Redesigning a nanobody against a bacterial ChaN domain protein

The target is a bacterial haem-binding uptake protein of the Tiki superfamily, containing a ChaN domain.

Target sequence: MHLITTPIPLSFVTENANCTNPDGKSLCKAVVDVDRKIMVIGGSMHVDEEEMLLDEESEQNNLWGVNLYPDQFGTSDFVEFDSMINLRPNLGNRSRSVENVETQKQILSIVSSLVHA

Starting nanobody, numbered sequentially along the chain: QVQLVESGGGLVQAGGSLRLSCAASGRTKHLLVMGWFRQAPGKERESVAAINLIEDSTHYADSVKGRFTISRDNSKNTVYLQMNSLKPEDTAVYYCAASLHPSYDFEELVRYWGQGTQVTVSS

Backbone model:
Amino acid sequence: MHLITTPIPLSFVTENANCTNPDGKSLCKAVVDVDRKIMVIGGSMHVDEEEMLLDEESEQNNLWGVNLYPDQFGTSDFVEFDSMINLRPNLGNRSRSVENVETQKQILSIVSSLVHA
Amino acid sequence: QVQLVESGGGLVQAGGSLRLSCAASGRTKHLLVMGWFRQAPGKERESVAAINLIEDSTHYADSVKGRFTISRDNSKNTVYLQMNSLKPEDTAVYYCAASLHPSYDFEELVRYWGQGTQVTVSS
């Protein structure tokens, strides 16, 4: 499990894609801090990545979970908005997705800045 | 790390009451929700009650509403489950649970578990 504060190559995401979805596709779990523009990757659960960011002084309301599919890099399928930690009734987010479009754009921008080919 | 220690379980006759306690120790400042799950023999573990440690809002399973009350002691990082009007169907191991996340119902969001305390309700 790795705290990402500076850009990393896609190959590092691939090395940390240690989870599998029901279709058998490998994915790398990530939790993104939209204020600090950093993330944690490679945990077995998003809650573990969330805890690492909280220990690094992130604020709870800035933390969003995603799944990265390294085989889909460069497509709209690279980042999947799906995590139990996204259930944030206090922020009006009532699903596993990220419902606010501006928050989605922030997450996509941050991931794009932190992961290069 | 957070440690959760349950107490107050035991044997009680139907219609009786028990009060469970769960004390949290260690790095508790990030905890947002504490609560209780239970598991009866041969059944899946289920959420019973939860309390948000910032807002004091509570959530209960339908099967226990009106009979069980969750509360907390702000000064001691301790939550309580007052169980009234107990039924044989309430017989289970009760687990204290704590989460860094504000959602109440999802076992996969639980970060820390207690070891469990047996509650047995005889007819």

Every structure and binding effect described here is computed, and none has been measured.

What happens when the nanobody's CDR3 loop takes L100T and P102H together? The variant underperforms in silico, so the starting sequence remains the template, the best design so far. The swaps shrink a greasy side chain and free a backbone constrained by proline. Neither design has a reliable placement on the target, so contacts cannot explain the result.

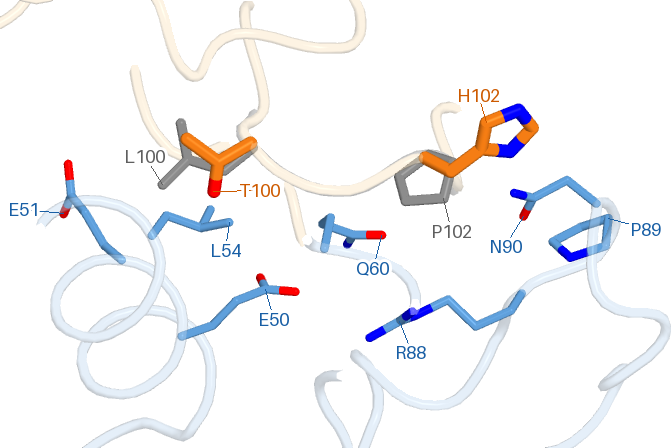
L100T and P102H near target Glu50, Glu51, Gln60 and Asn90, with old side chains in gray, new ones in orange and target residues in blue. Each close-up shows one of several predicted models, with close polar atoms joined by dashes; the text counts only contacts that most of the models share.

How does L109F, further along CDR3, fare? It is predicted to impair binding and is dropped. A rigid ring may fit less easily than leucine, but the binding mode is too uncertain to say.

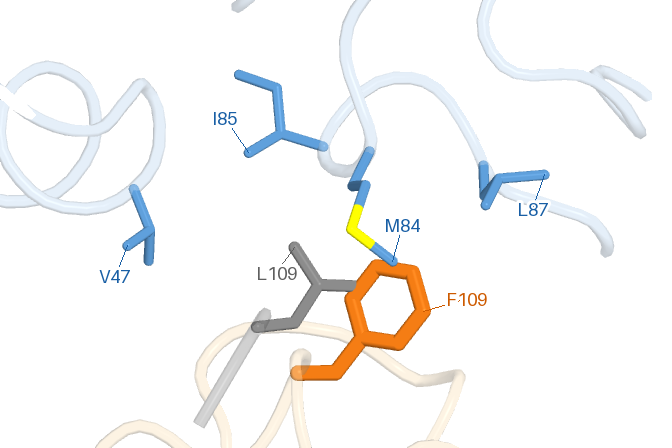
L109F with target Val47, Met84, Ile85 and Leu87.

What about L100Y with Y112R? Predicted binding stays about level, and the template stands. CDR3 gains an aromatic ring in one place and trades one for a positive charge in another, without settling onto the target.

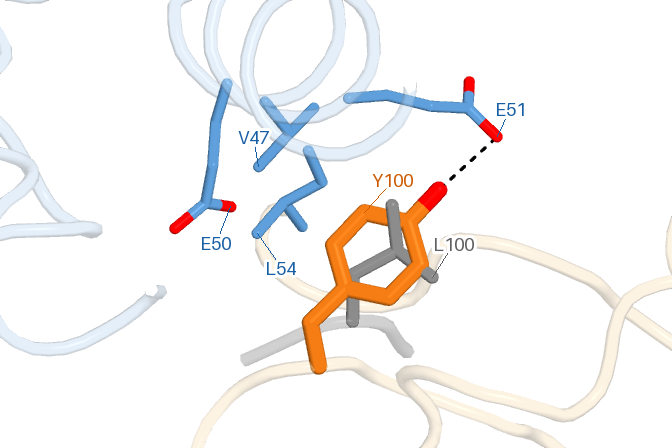
L100Y with target Val47, Glu50, Glu51 and Leu54.

Does R27N in CDR1 make a difference? It is computed to be roughly neutral and is not kept. Removing this positive charge leaves the nanobody's position as unclear as before.

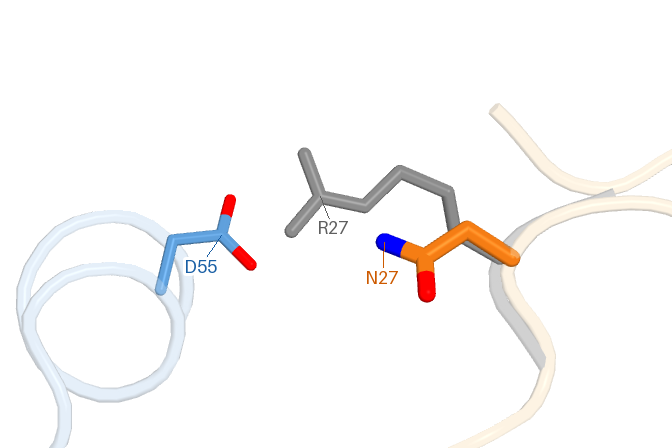
R27N with target Asp55.

What does R111K do in CDR3? The prediction hardly moves, and the template is unchanged. Lysine preserves arginine's charge, and neither version docks convincingly.

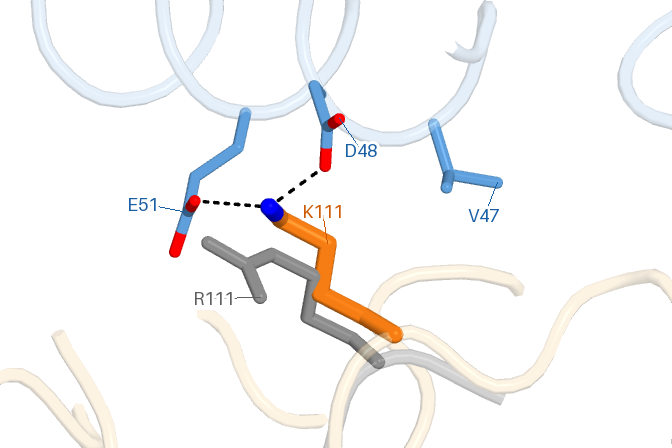
R111K with target Val47, Asp48 and Glu51.

How about P102S alone? This variant performs much like the template in silico and is set aside. Serine should loosen the CDR3 backbone, but no dependable interface emerges.

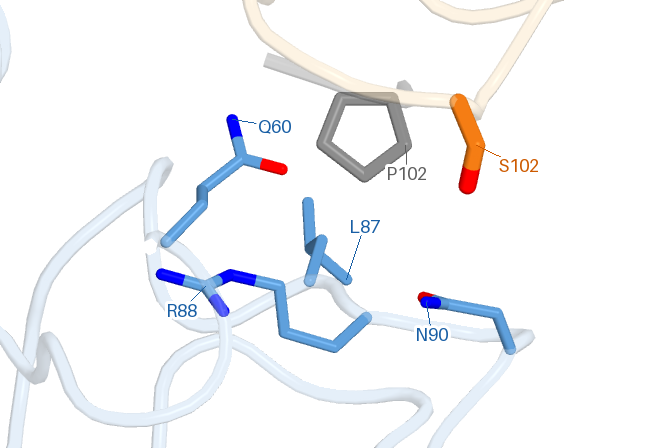
P102S with target Gln60, Leu87, Arg88 and Asn90.

Does E55S in CDR2 matter? Predicted binding is essentially unchanged, so glutamate stays. Taking away its negative charge still leaves no trustworthy contacts to interpret.

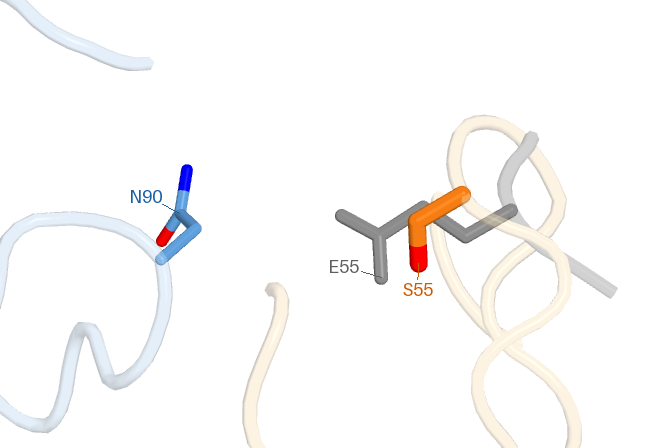
E55S with target Asn90.

And E55R combined with E108I in CDR3? The pair is computed to be unfavorable and is discarded. One acidic side chain becomes basic and another hydrophobic, but with the docking unresolved, neither can be singled out.

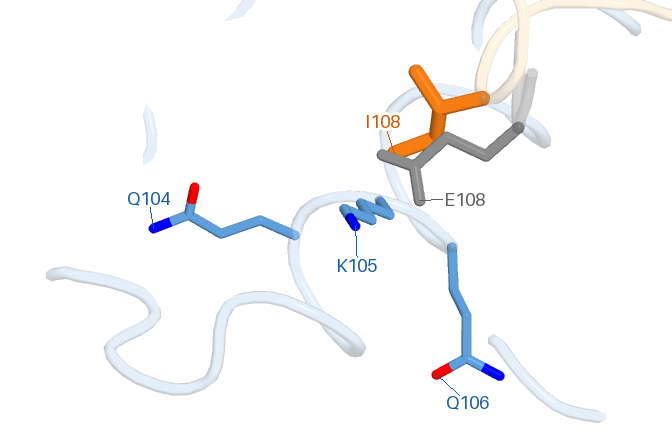
E108I with target Gln104, Lys105 and Gln106, the old binder superimposed on the new pose.

What comes of making L32K in CDR1 along with S103I, F106P and R111K in CDR3? The combination is predicted to improve binding and becomes the template. The nanobody now has a well-defined place on the target. Its Lys32 hydrogen bonds to target Gln60, which leucine's side chain could not do, while its Ile103 rests against target Pro89 and its Pro106 against target Met84.

The nanobody's Lys111 lies along target Val47, Asp48 and Glu51, forming salt bridges with the acidic residues. Polar groups thus meet polar partners, and nonpolar groups meet nonpolar ones. R111K did little alone, so the gain probably needs at least one of the other swaps.

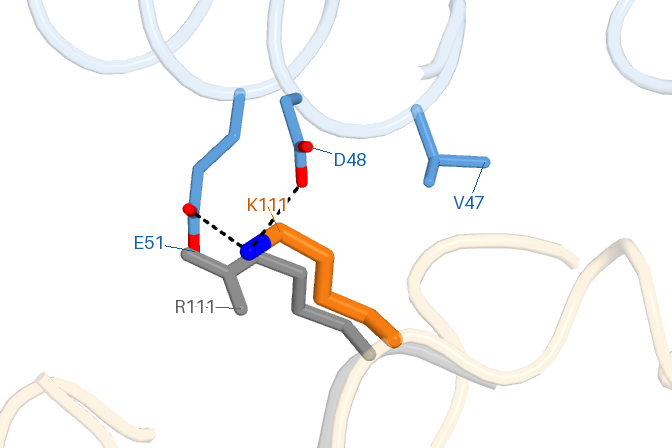
R111K with target Val47, Asp48 and Glu51.

How does position 106 respond to P106V? The swap is computed to be about neutral, and proline stays. Valine leans on target Met84 just as proline does, suggesting that either small nonpolar side chain can supply this contact.

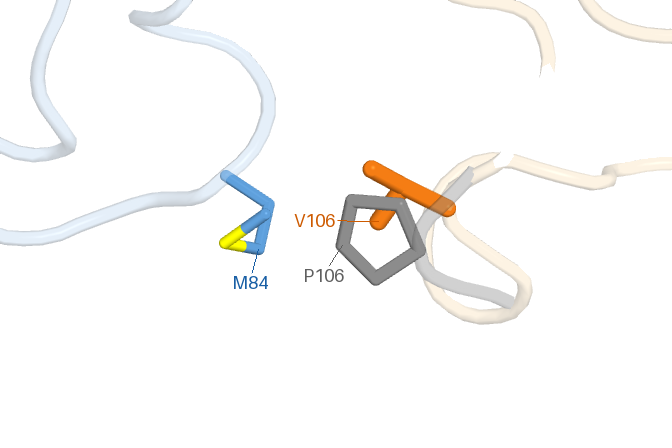
P106V with target Met84.

What is the effect of R27H? The variant roughly matches the template in silico and is not adopted. The nanobody's Arg27 forms a salt bridge with target Asp55, whereas histidine there finds no lasting partner. Nearby His30 in CDR1 gains a hydrogen bond to the same aspartate, which may offset the loss.

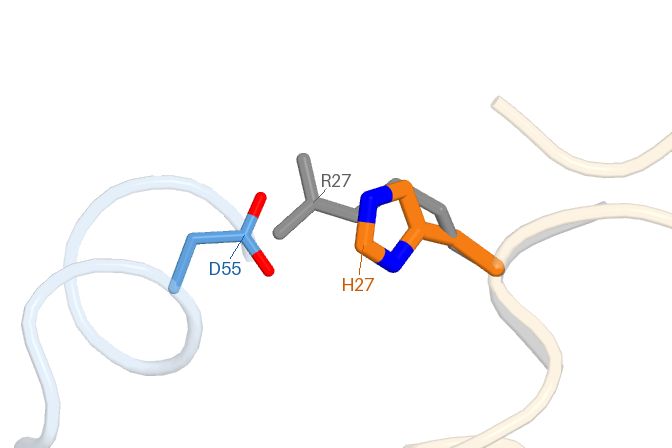
R27H with target Asp55.

What does P102E bring? It outperforms the template in silico and is carried forward. Proline has no persistent contact with the target, and glutamate only grazes target Asn90, too little to explain the gain. Backbone freedom or the new charge might contribute, although P102S made little difference in the starting sequence.

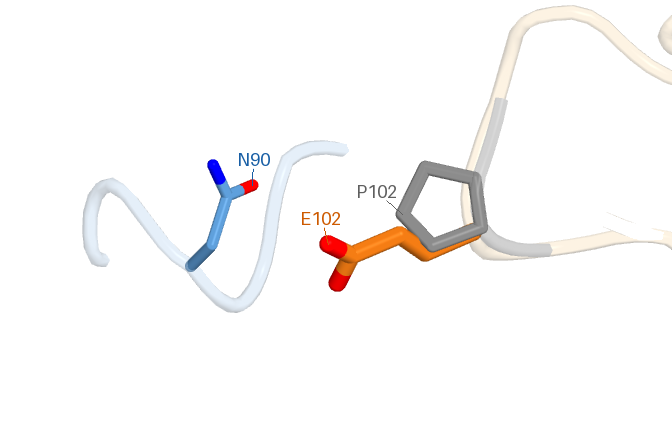
P102E with target Asn90.

How does the design take V33T in CDR1 with N52S and D56G in CDR2? Together they are computed to be favorable, and all three join the template. None of these positions keeps in touch with the target before or after. An indirect effect on loop shape is possible, but the contacts offer no explanation and no swap can be credited alone.

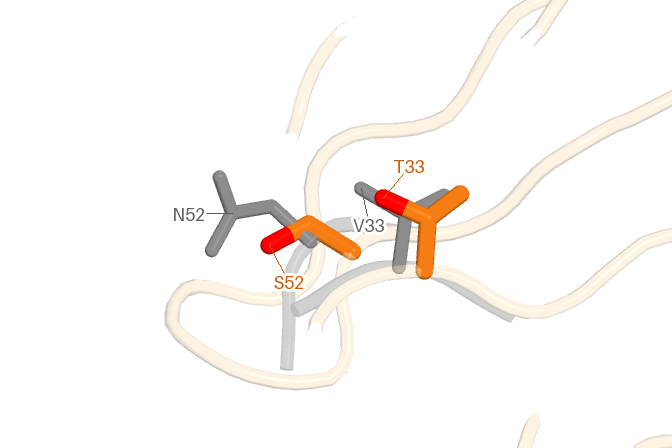
V33T and N52S, with no target residue close enough to be drawn.

What follows from P106K together with K111I? This pair is predicted to improve binding, giving a new template. The nanobody's Lys106 keeps proline's contact with target Met84, plausibly through the hydrocarbon part of its side chain. Ile111 gives up lysine's salt bridges and its contact with target Asp48, but still sits against target Val47 and Glu51.

Elsewhere, the nanobody's His30 gains a hydrogen bond to target Asp55, and its Leu100 meets target Glu50. Salt bridges exposed to water often contribute little, so nonpolar packing may be a good trade here, though the two swaps cannot be separated.

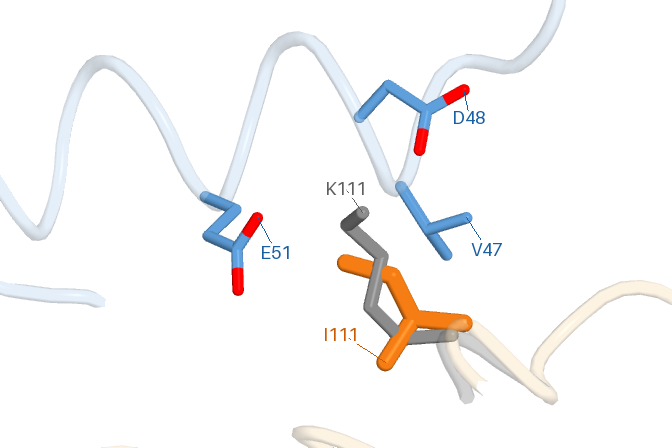
K111I with target Val47, Asp48 and Glu51.

Does I103V, a difference of one methyl group, change anything? It is computed to be favorable and is kept. In the current template, Ile103 lies against target Leu87, while valine touches both Leu87 and Pro89. The shorter branched side chain seems to nestle better into this nonpolar patch.

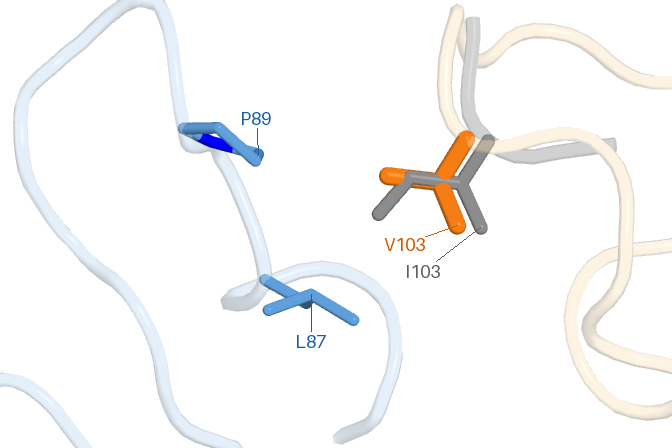
I103V with target Leu87 and Pro89.

What about R27S paired with L100F? Predicted binding is about the same, so neither swap is kept. Serine loses Arg27's salt bridge to target Asp55, and the nanobody's His30 loses its hydrogen bond there too. Phenylalanine touches target Glu51 and Leu54 where leucine touched Glu50 and Glu51, and the backbone hydrogen bond to target Gln60 survives. The nanobody's Glu102 also settles against target Asn90, so gains and losses may cancel.

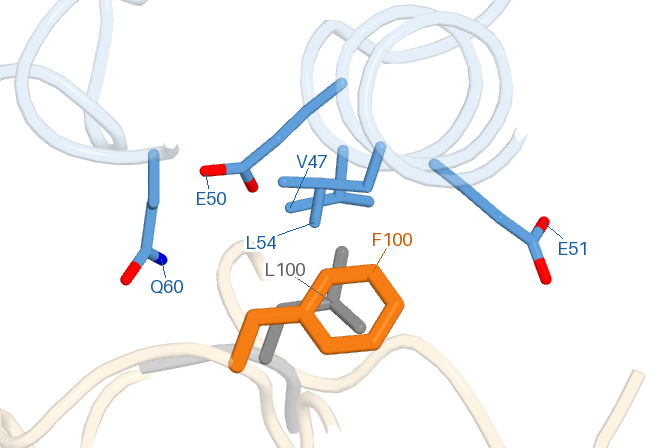
L100F with target Val47, Glu50, Glu51, Leu54 and Gln60.

How does K29P in CDR1 fare? The variant outperforms the template in silico and replaces it. Lysine only brushes target Glu57, proline makes no sustained contact, and the nanobody's Arg27 loses its salt bridge to target Asp55. These contacts do not account for the gain, which might come from proline stiffening the loop.

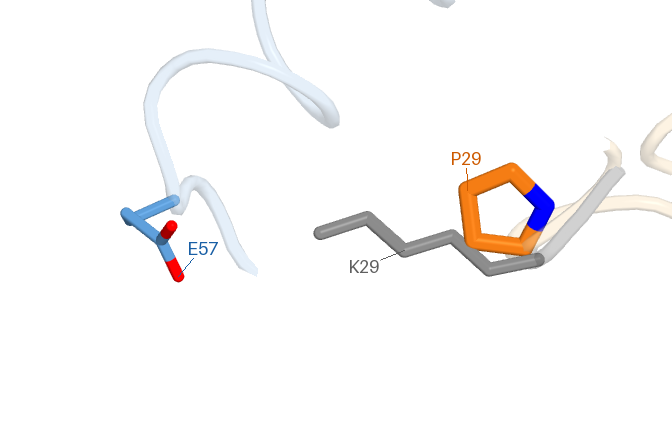
K29P with target Glu57.

That variant is the best design overall. It carries K29P, L32K, V33T, N52S, D56G, P102E, S103V, F106K and R111I relative to the start, has a confidently modelled interface, and is predicted to bind far better.

Final sequence: QVQLVESGGGLVQAGGSLRLSCAASGRTPHLKTMGWFRQAPGKERESVAAISLIEGSTHYADSVKGRFTISRDNSKNTVYLQMNSLKPEDTAVYYCAASLHEVYDKEELVIYWGQGTQVTVSS

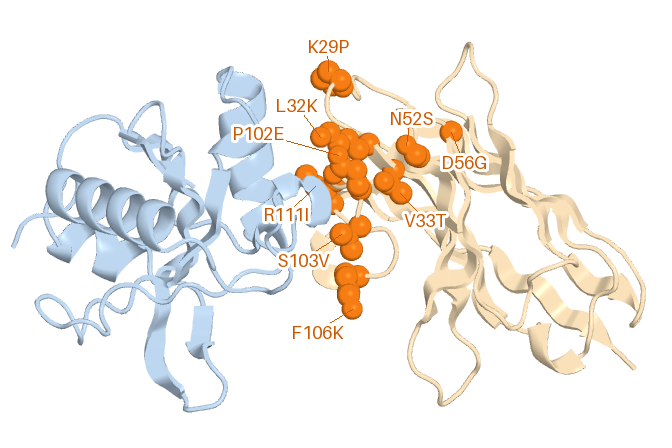
The whole final complex, with the target in pale blue, the binder in pale orange and side chains that differ from the start as orange spheres.

For this target, the predictions favor a binder whose CDR3 covers the nonpolar patch of target Met84, Ile85, Leu87 and Pro89. A small branched side chain suits binder position 103, with valine preferred to isoleucine. Position 106 appears to need hydrocarbon against Met84, which proline, valine and lysine all provide. The binder's Leu109 touches Met84 and Ile85, while its Glu108 lies against Met84 and forms a salt bridge with target Arg96.

Along the target's acidic helix, the favored design mixes packing with hydrogen bonds. Binder Leu100 rests on target Glu50 and Glu51, and binder Ile111 on Val47 and Glu51. The binder's His101 hydrogen bonds to Glu50 and touches Ile85 and Arg88, and its Tyr112 hydrogen bonds to Glu51. From CDR1, His30 covers target Leu54 and bonds to Asp55, while Lys32 joins the backbone of Leu100 in bonding to target Gln60. Glutamate at binder position 102 and proline at 29 are also favored, for reasons the contacts leave open.

The predictions argue against phenylalanine at 109 and against the pairs L100T with P102H and E55R with E108I, though all were tried before the nanobody had a clear binding mode. They also caution against preserving salt bridges for their own sake: the target's helix is rich in acids, yet the design is computed to improve as the salt bridges from binder positions 27 and 111 disappear.